A helix running into a loop presents a binder with two chemical tasks: covering exposed hydrocarbon, and finding partners for polar groups that would otherwise bond to water. The site considered here, on a winged helix-turn-helix transcriptional regulator from Micromonosporaceae, posed both, and the binder was a nanobody of 122 residues. All structures and effects described below come from computational prediction, and real binding may differ.

Target sequence: MSNVIKSVVNIIKLRWSVDILRALAKEPLRYTDLQLVITVSTGRTVYNRSFTEALRRLEDGRLIEHHIGPEGTAFYGLTQVGAELISLLDGLERWGARHPALC

Starting nanobody: QVQLQESGGGLVQAGGSLRLSCAASGNLSNVIFFGWYRQAPGKERELVAGIIGGGGEYYADSVKGRFTISRDNAKNTVYLQMNSLKPEDTAVYYCAVFMTNQDDDDDMVLYWGQGTQVTVSS

The predicted pose of the binder on its target:
């Protein structure tokens, strides 16, 4: 397995990582709004510690970043690399849907 | 401590309507979501509709235009009006209240009802 594939797998296998990327693909969000969206969409408790670790790892991997909005409000957004990655993951999901025996 | 009481489930023919109610009681400070999930046999529990703490409404794509969420703040009750029901809407519907826990690093606490069966026959 190449270094880039290993790096991506190590990031996205963390709890909440894909959920974070999907939520941010729709719009940039503040920490508490992002946490709420994920909690509501999954119906599962999103503990601050694991959520903050997932955000940190996505930032370290340059898949997300902090942005300053028009009124100075800080929020998370996808980087260009993060947006490309979620597009690839969507493609993988579409491929998996055509091959249900793999699931 | 929060208690949820659901009502309004039942059997209905396709194209029909049902209205679910969920009354919440107990200490309801810091509610951030109040709404409905459903779980069909062999499937994962999925979000249906709800009200976010600031008053915004959320709907799953599969129910938009057919289901309407509403609330009565005086009674701490949410209602799910389900119109144009389809057999694929058959599931146990669960009421949920999500709150922040100020004593535990603001982690969220999730409360669930016992569920009410909705069966849509073709």
């Amino acid at each position: 397995m190449s270094n880039v594939i290993k790096s991506v797998v190590n990031i996205i296998k963390l709890r909440w990582s894909v959920d974070i990327l999907r939520a941010l693909a729709k719009e940039p969000l503040r920490y508490t709004d992002l946490q709420l969206v994920i909690t509501v969409s999954t119906g599962r408790t999103v503990y601050n510690r694991s959520f903050t670790e997932a955000l940190r790892r996505l930032e370290d991997g340059r898949l997300i970043e902090h942005h300053i909005g028009p009124e100075g409000t800080a929020f998370y957004g996808l980087t260009q690399v993060g947006a490309e990655l979620i597009s690839l993951l969507d493609g993988l999901e579409r491929w998996g849907a055509r091959h249900p025996a793999l699931c | 401590q929060v208690q949820l009481q659901e009502s309004g489930g039942g059997l209905v023919q396709a194209g029909g309507s049902l209205r679910l109610s969920c009354a919440a009681s107990g200490n309801l400070s810091n509610v951030i979501f109040f709404g409905w999930y459903r779980q069909a046999p062999g499937k994962e529990r999925e979000l249906v509709a709800g009200i976010i703490g600031g008053g915004g409404e959320y709907y799953a794509d599969s129910v938009k235009g057919r289901f309407t969420i509403s609330r009565d703040n005086a009674k701490n009750t949410v209602y799910l009006q389900m119109n144009s029901l389809k057999p694929e809407d058959t599931a146990v519907y669960y009421c949920a209240v999500f709150m922040t826990n100020q004593d535990d690093d603001d982690d969220m606490v999730l409360y669930w009802g016992q569920g009410t069966q909705v069966t849509v026959s073709s």

Residues are numbered sequentially along each chain, without an antibody numbering scheme. The target's helix displayed Gln35, Leu36, Thr39 and Val40, and its loop ran from Gly43 to Tyr47, followed by Asn48. In the starting model, the nanobody's Ile32 and Phe33 in CDR1 met the helix, CDR3 spanned helix and loop, and the framework contributed Tyr37, Leu47 and Trp112. Each mutant was made from, and compared with, the best design so far, called the baseline.

## Mutant 1

Asp105Gly, in CDR3, was predicted to be helpful. The aspartate residue had used its backbone to hydrogen-bond to the target's Asn48, whereas glycine only grazed that residue. The contacts therefore did not explain the gain, although glycine may have eased the turn of a very acidic loop. This mutant became the baseline.

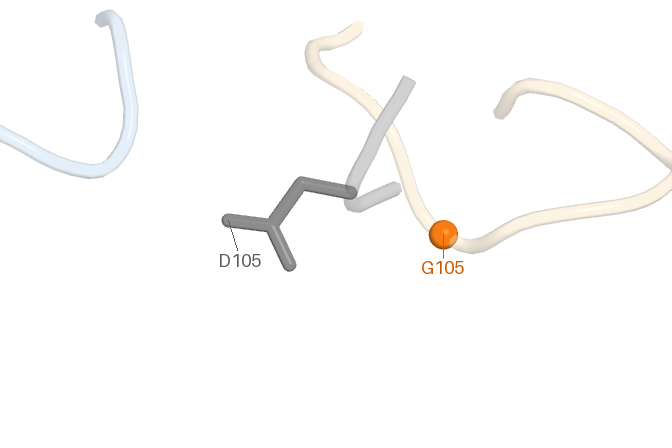
Asp105Gly, with the earlier binder overlaid on the new pose, the old side chain gray and the new residue orange; target residues, blue in the close-ups, are too distant to appear here. Each close-up shows one of several predicted models, with close polar atoms joined by dashes; the text counts only contacts that most of the models share.

## Mutant 2

Ile52Thr + Asp107Gly was predicted to be very harmful. In the baseline, Ile52 of CDR2 had brushed the target's Leu36, while Asp107 of CDR3 lay against the target's Tyr47 and hydrogen-bonded to Asn48, including its backbone. The mutant could not be placed reliably on the target. Either the added polarity at 52 or the missing side chain at 107 could have been responsible.

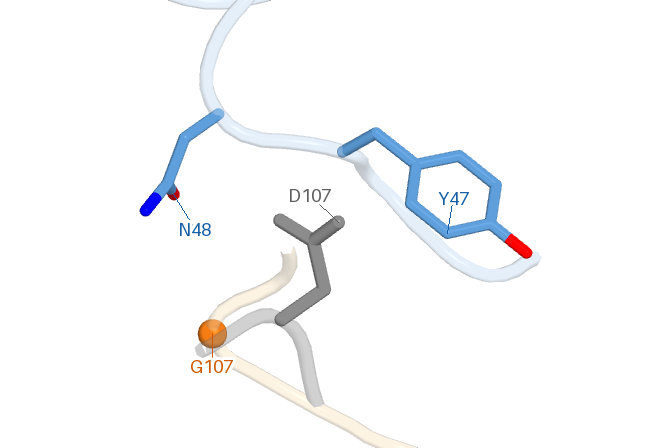
Asp107Gly beside the target's Tyr47 and Asn48.

## Mutant 3

For Leu110Val, in CDR3, the prediction was a strongly harmful effect. Leucine had rested on the target's Thr39, Arg44 and Thr45, bridging helix and loop, and with valine no dependable complex emerged. The shorter side chain may have been unable to span that gap in this version of CDR3.

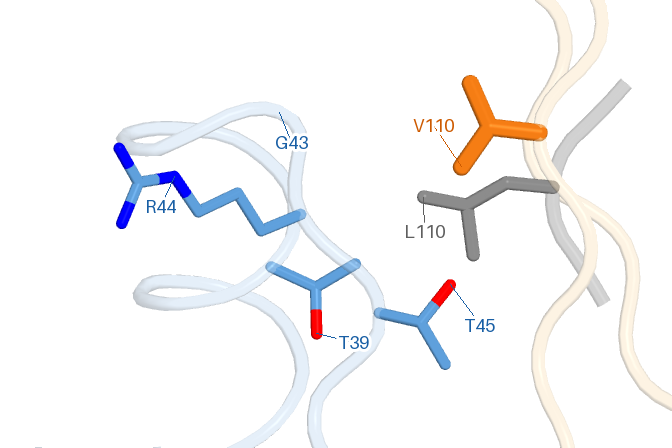
Leu110Val with the target's Thr39, Gly43, Arg44 and Thr45.

## Mutant 4

Ile52Leu + Tyr58Phe + Asp107His was predicted to do severe harm. The binding arrangement became uncertain, so no new contacts could be assigned. Tyr58 in CDR2 had made no consistent contact, and Ile52 only a faint one. Suspicion thus fell on histidine, which put a ring where aspartate had bonded to the target's Asn48, but the changes were not separated.

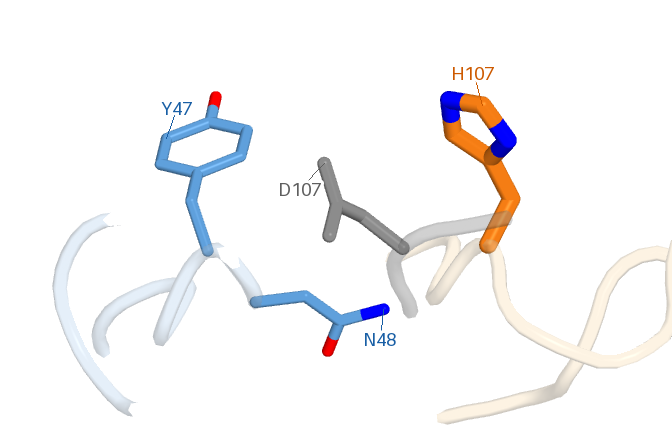
Asp107His, overlaid on the earlier design's pose, near the target's Tyr47 and Asn48.

## Mutant 5

Asp107Asn was predicted to be harmless, though it brought no gain. Asparagine kept the hydrogen bond to the backbone of the target's Asn48, while giving up the other bond to that residue and the packing against Tyr47. Since the amide resembles aspartate in size, the result suggested that negative charge was dispensable here. The baseline kept aspartate.

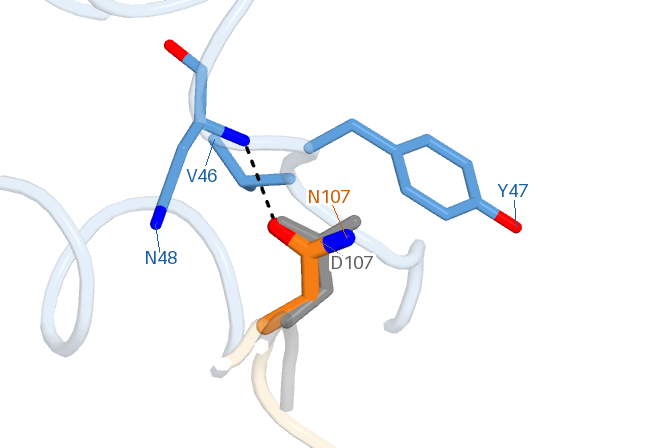
Asp107Asn alongside the target's Val46, Tyr47 and Asn48.

## Mutant 6

On its own, Ile52Trp was predicted to be very harmful. Isoleucine had scarcely reached the target's Leu36, yet replacing it left the model without a trustworthy pose. A light contact need not mean spare room, and the large indole probably crowded either the target's helix or the neighboring binder residues.

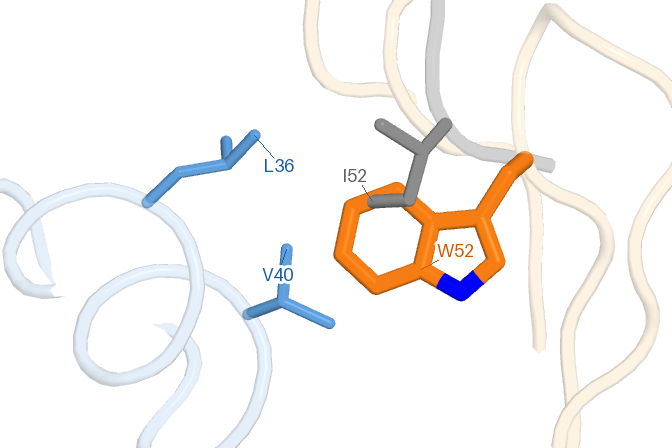
Ile52Trp near the target's Leu36 and Val40.

## Mutant 7

The combination Ile32Met + Ile52Met + Asp107Leu was predicted to be harmless, and the baseline stood. The binder's Met32 covered the target's Leu36 as isoleucine had, and the flexible Met52 reached both Leu36 and Val40. Leu107 stayed against the target's Tyr47 but could not hydrogen-bond through its side chain to Asn48. Extra nonpolar contact may have offset the lost polar bonds.

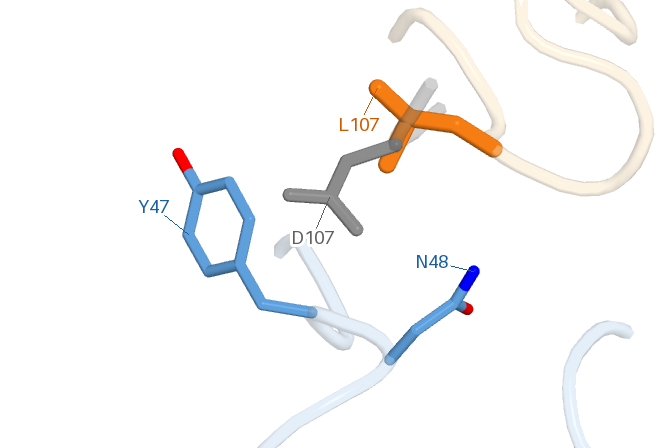
Asp107Leu next to the target's Tyr47 and Asn48.

## Mutant 8

A harmful effect was predicted for Asp107Tyr. Tyrosine packed against the target's Tyr47 but made neither of aspartate's hydrogen bonds to Asn48. Leucine had lost the same bonds in a tolerated mutant, so the bulk of the ring may have contributed, although leucine had been accompanied by other changes.

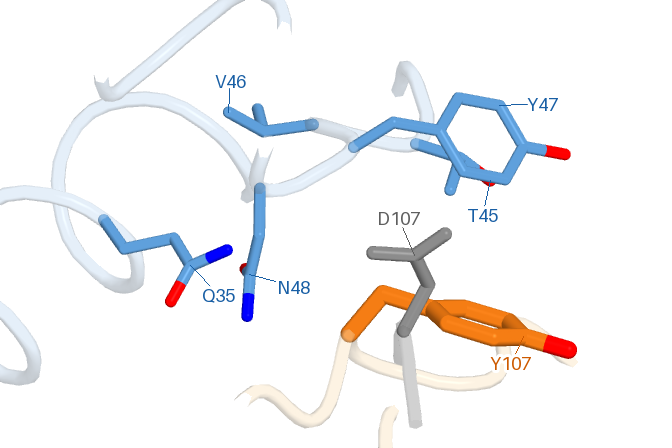
Asp107Tyr among the target's Gln35, Thr45, Val46, Tyr47 and Asn48.

## Mutant 9

Ile32Thr + Phe98Val + Asp106Gly was predicted to be very helpful. The binder's Thr32 remained on the target's Leu36. In CDR3, Phe98 had covered the target's Thr39 and Val40, whereas the smaller valine lay on Leu36 and Thr39. Asp106 had only skimmed the target's Asn48, but Gly106 made a backbone hydrogen bond to Gln35.

Unchanged binder residues also found new partners. Met108 formed a backbone-to-backbone hydrogen bond with the target's Val46, and Leu110 traded its packing on Arg44 and Thr45 for contact with Gly43 and a backbone hydrogen bond to Thr45. Smaller residues may have let CDR3 settle along the target's loop, though no single change could be credited. All three entered the baseline.

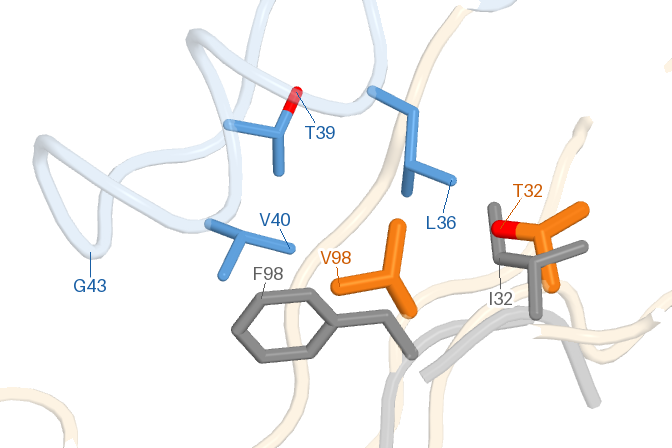
Phe98Val and Ile32Thr with the target's Leu36, Thr39, Val40 and Gly43.

## Mutant 10

Ile52Val + Gly105Glu + Val109Ile was predicted to make little difference and was not retained. Val52 brushed the target's Leu36 as before. Glu105 preserved the hydrogen bond to the target's Asn48 that Gly105 made in this baseline, plausibly because it depended on the binder's backbone. In CDR3, Val109 had packed against the target's Thr45, while isoleucine made only glancing contact with Thr45 and Tyr47.

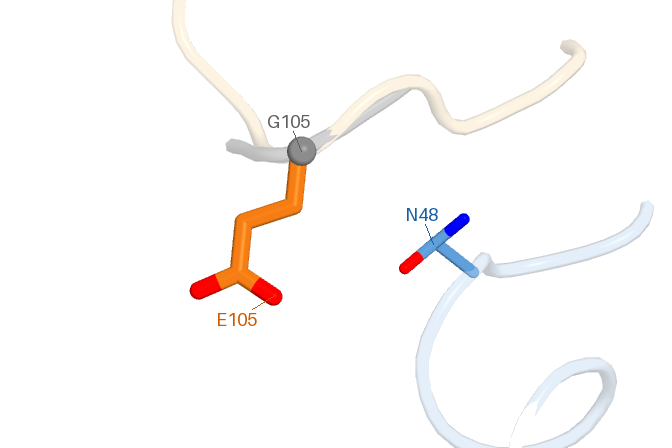
Gly105Glu beside the target's Asn48.

## Mutant 11

The CDR1 change Thr32Glu was predicted to be harmless but no improvement, so threonine stayed. Both residues lay against the target's Leu36. Glutamate's methylene groups could presumably cover the leucine while its carboxylate remained in water.

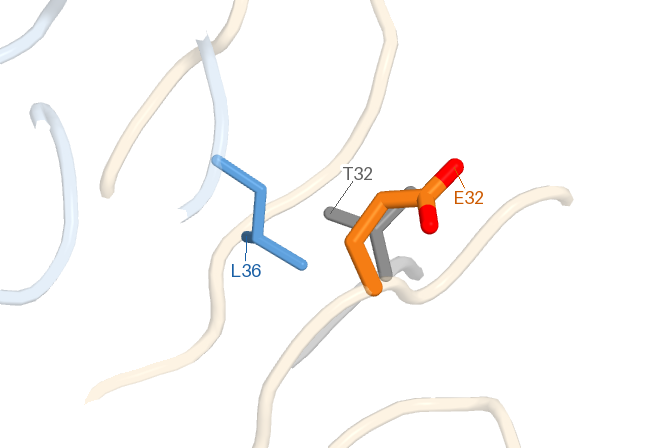
Thr32Glu against the target's Leu36.

## Mutant 12

Leu110Phe was predicted to be harmful. Phenylalanine kept leucine's contacts with the target's Thr39, Gly43 and Thr45 and added Arg44. Elsewhere, however, the binder's Val98 lost the target's Leu36, and Trp112 lost Gly43. The ring appeared to gain its extra contact by displacing its neighbors.

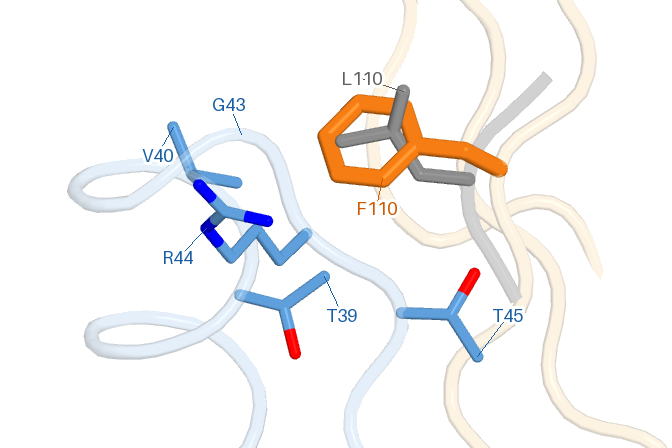
Leu110Phe with the target's Thr39, Val40, Gly43, Arg44 and Thr45.

## Mutant 13

Together, the changes in Glu57Leu + Leu110Ile were predicted to be helpful. Isoleucine exchanged packing on the target's Thr39 for Arg44, keeping the Gly43 contact and the backbone hydrogen bond to Thr45. Position 57, in CDR2, had no lasting target contact with either residue. A better fit at 110 was plausible, but an indirect effect of Leu57 could not be excluded. Both were carried into the baseline.

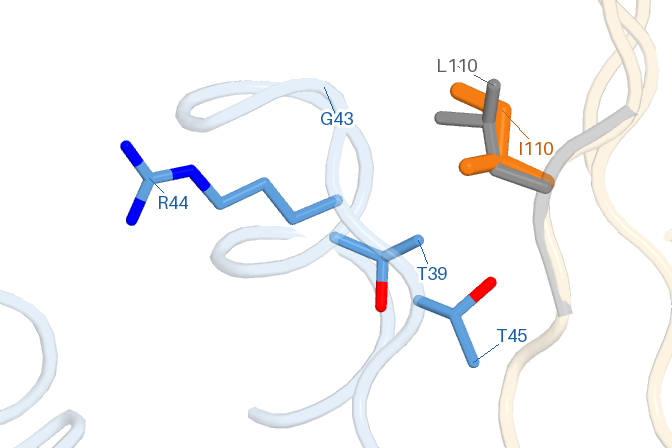
Leu110Ile with the target's Thr39, Gly43, Arg44 and Thr45.

## Mutant 14

Gly105Asn + Ile110Val was predicted to be harmful. Asn105 kept its backbone hydrogen bond to the target's Asn48, and Val110 kept isoleucine's contacts with Gly43, Arg44 and Thr45. The visible loss lay elsewhere, as the binder's Val98 parted from the target's Leu36. Shortening residue 110 may have shifted CDR3, but its effect was not isolated.

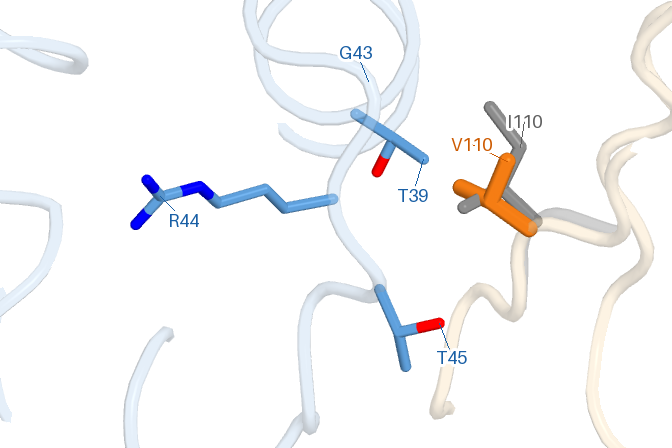
Ile110Val near the target's Thr39, Gly43, Arg44 and Thr45.

## Mutant 15

With Thr100Leu + Ile110Val, the predicted effect was neutral, and the baseline was kept. Thr100 in CDR3 had made no stable contact, whereas leucine just reached the target's Thr32. Val110 lost the target's Gly43 but retained Arg44 and the hydrogen bond to Thr45. The cost of valine thus seemed to depend on its surroundings, and Leu100 may have compensated here.

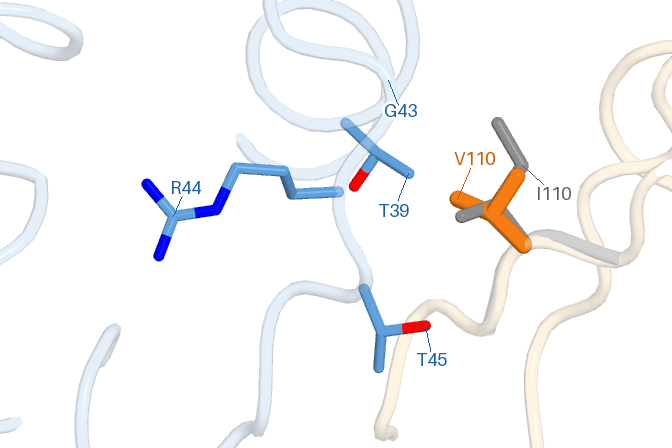
Ile110Val and the surrounding target residues Thr39, Gly43, Arg44 and Thr45.

## Mutant 16

Thr32Glu + Gly105Asn + Val109Leu was predicted to be harmless, without displacing the baseline. Glu32 stayed on the target's Leu36, but Asn105 and Leu109 only grazed Asn48 and Thr45, where their predecessors had made a hydrogen bond and a packing contact. Meanwhile the binder's Tyr37 gained packing on the target's Val40, Ile110 reached Thr39, and Trp112 hydrogen-bonded to the backbone of Gly43. These gains and losses apparently balanced.

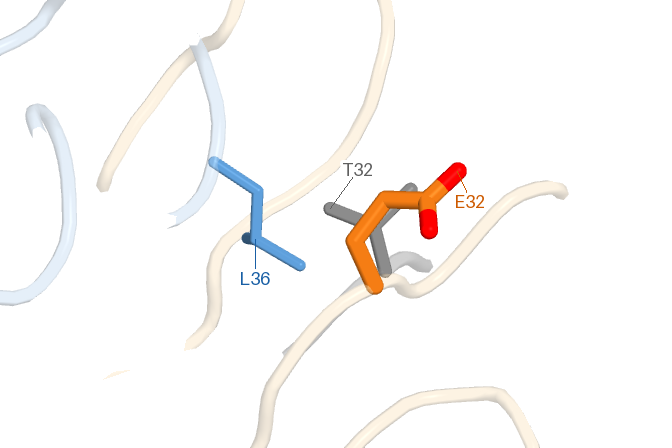
Thr32Glu beside the target's Leu36.

## What the target asked of a binder

The best design was mutant 13, which carried Ile32Thr + Glu57Leu + Phe98Val + Asp105Gly + Asp106Gly + Leu110Ile. It was predicted to be a large improvement over the start, and its interface was modelled with confidence.

Final nanobody: QVQLQESGGGLVQAGGSLRLSCAASGNLSNVTFFGWYRQAPGKERELVAGIIGGGGLYYADSVKGRFTISRDNAKNTVYLQMNSLKPEDTAVYYCAVVMTNQDDGGDMVIYWGQGTQVTVSS

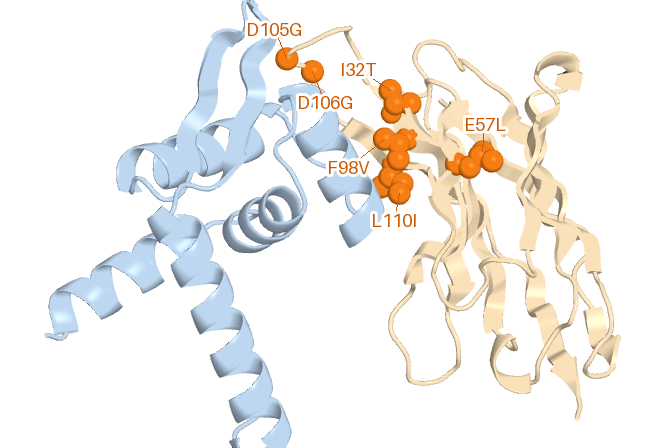
The final complex, with the target pale blue, the binder pale orange and side chains differing from the start as orange spheres.

On the target's helix, the predictions favored nonpolar cover. The binder's Val98 and Met108 shared Leu36 and Thr39, while Phe33 and Leu47 covered Val40, whose backbone bonded to the binder's Tyr37. Apart from Val98, these binder residues were never varied. Binder position 32 accepted polar or nonpolar side chains able to lie against Leu36.

Along CDR3, the predictions favored small residues at 105 and 106 and a backbone placed to form hydrogen bonds, from Gly105 to the target's Asn48, Gly106 to Gln35, Met108 to Val46 and Ile110 to Thr45. Position 107 suited a compact residue such as aspartate or asparagine that could bond to the backbone of Asn48. Position 110 suited isoleucine or leucine, lying with Trp112 against the target's Gly43.

The changes to avoid, on these predictions, were large aromatic side chains at binder positions 52, 107 and 110, each harmful as a single change. Shortening residue 110 to valine was also risky, being tolerated in only one of the settings tried.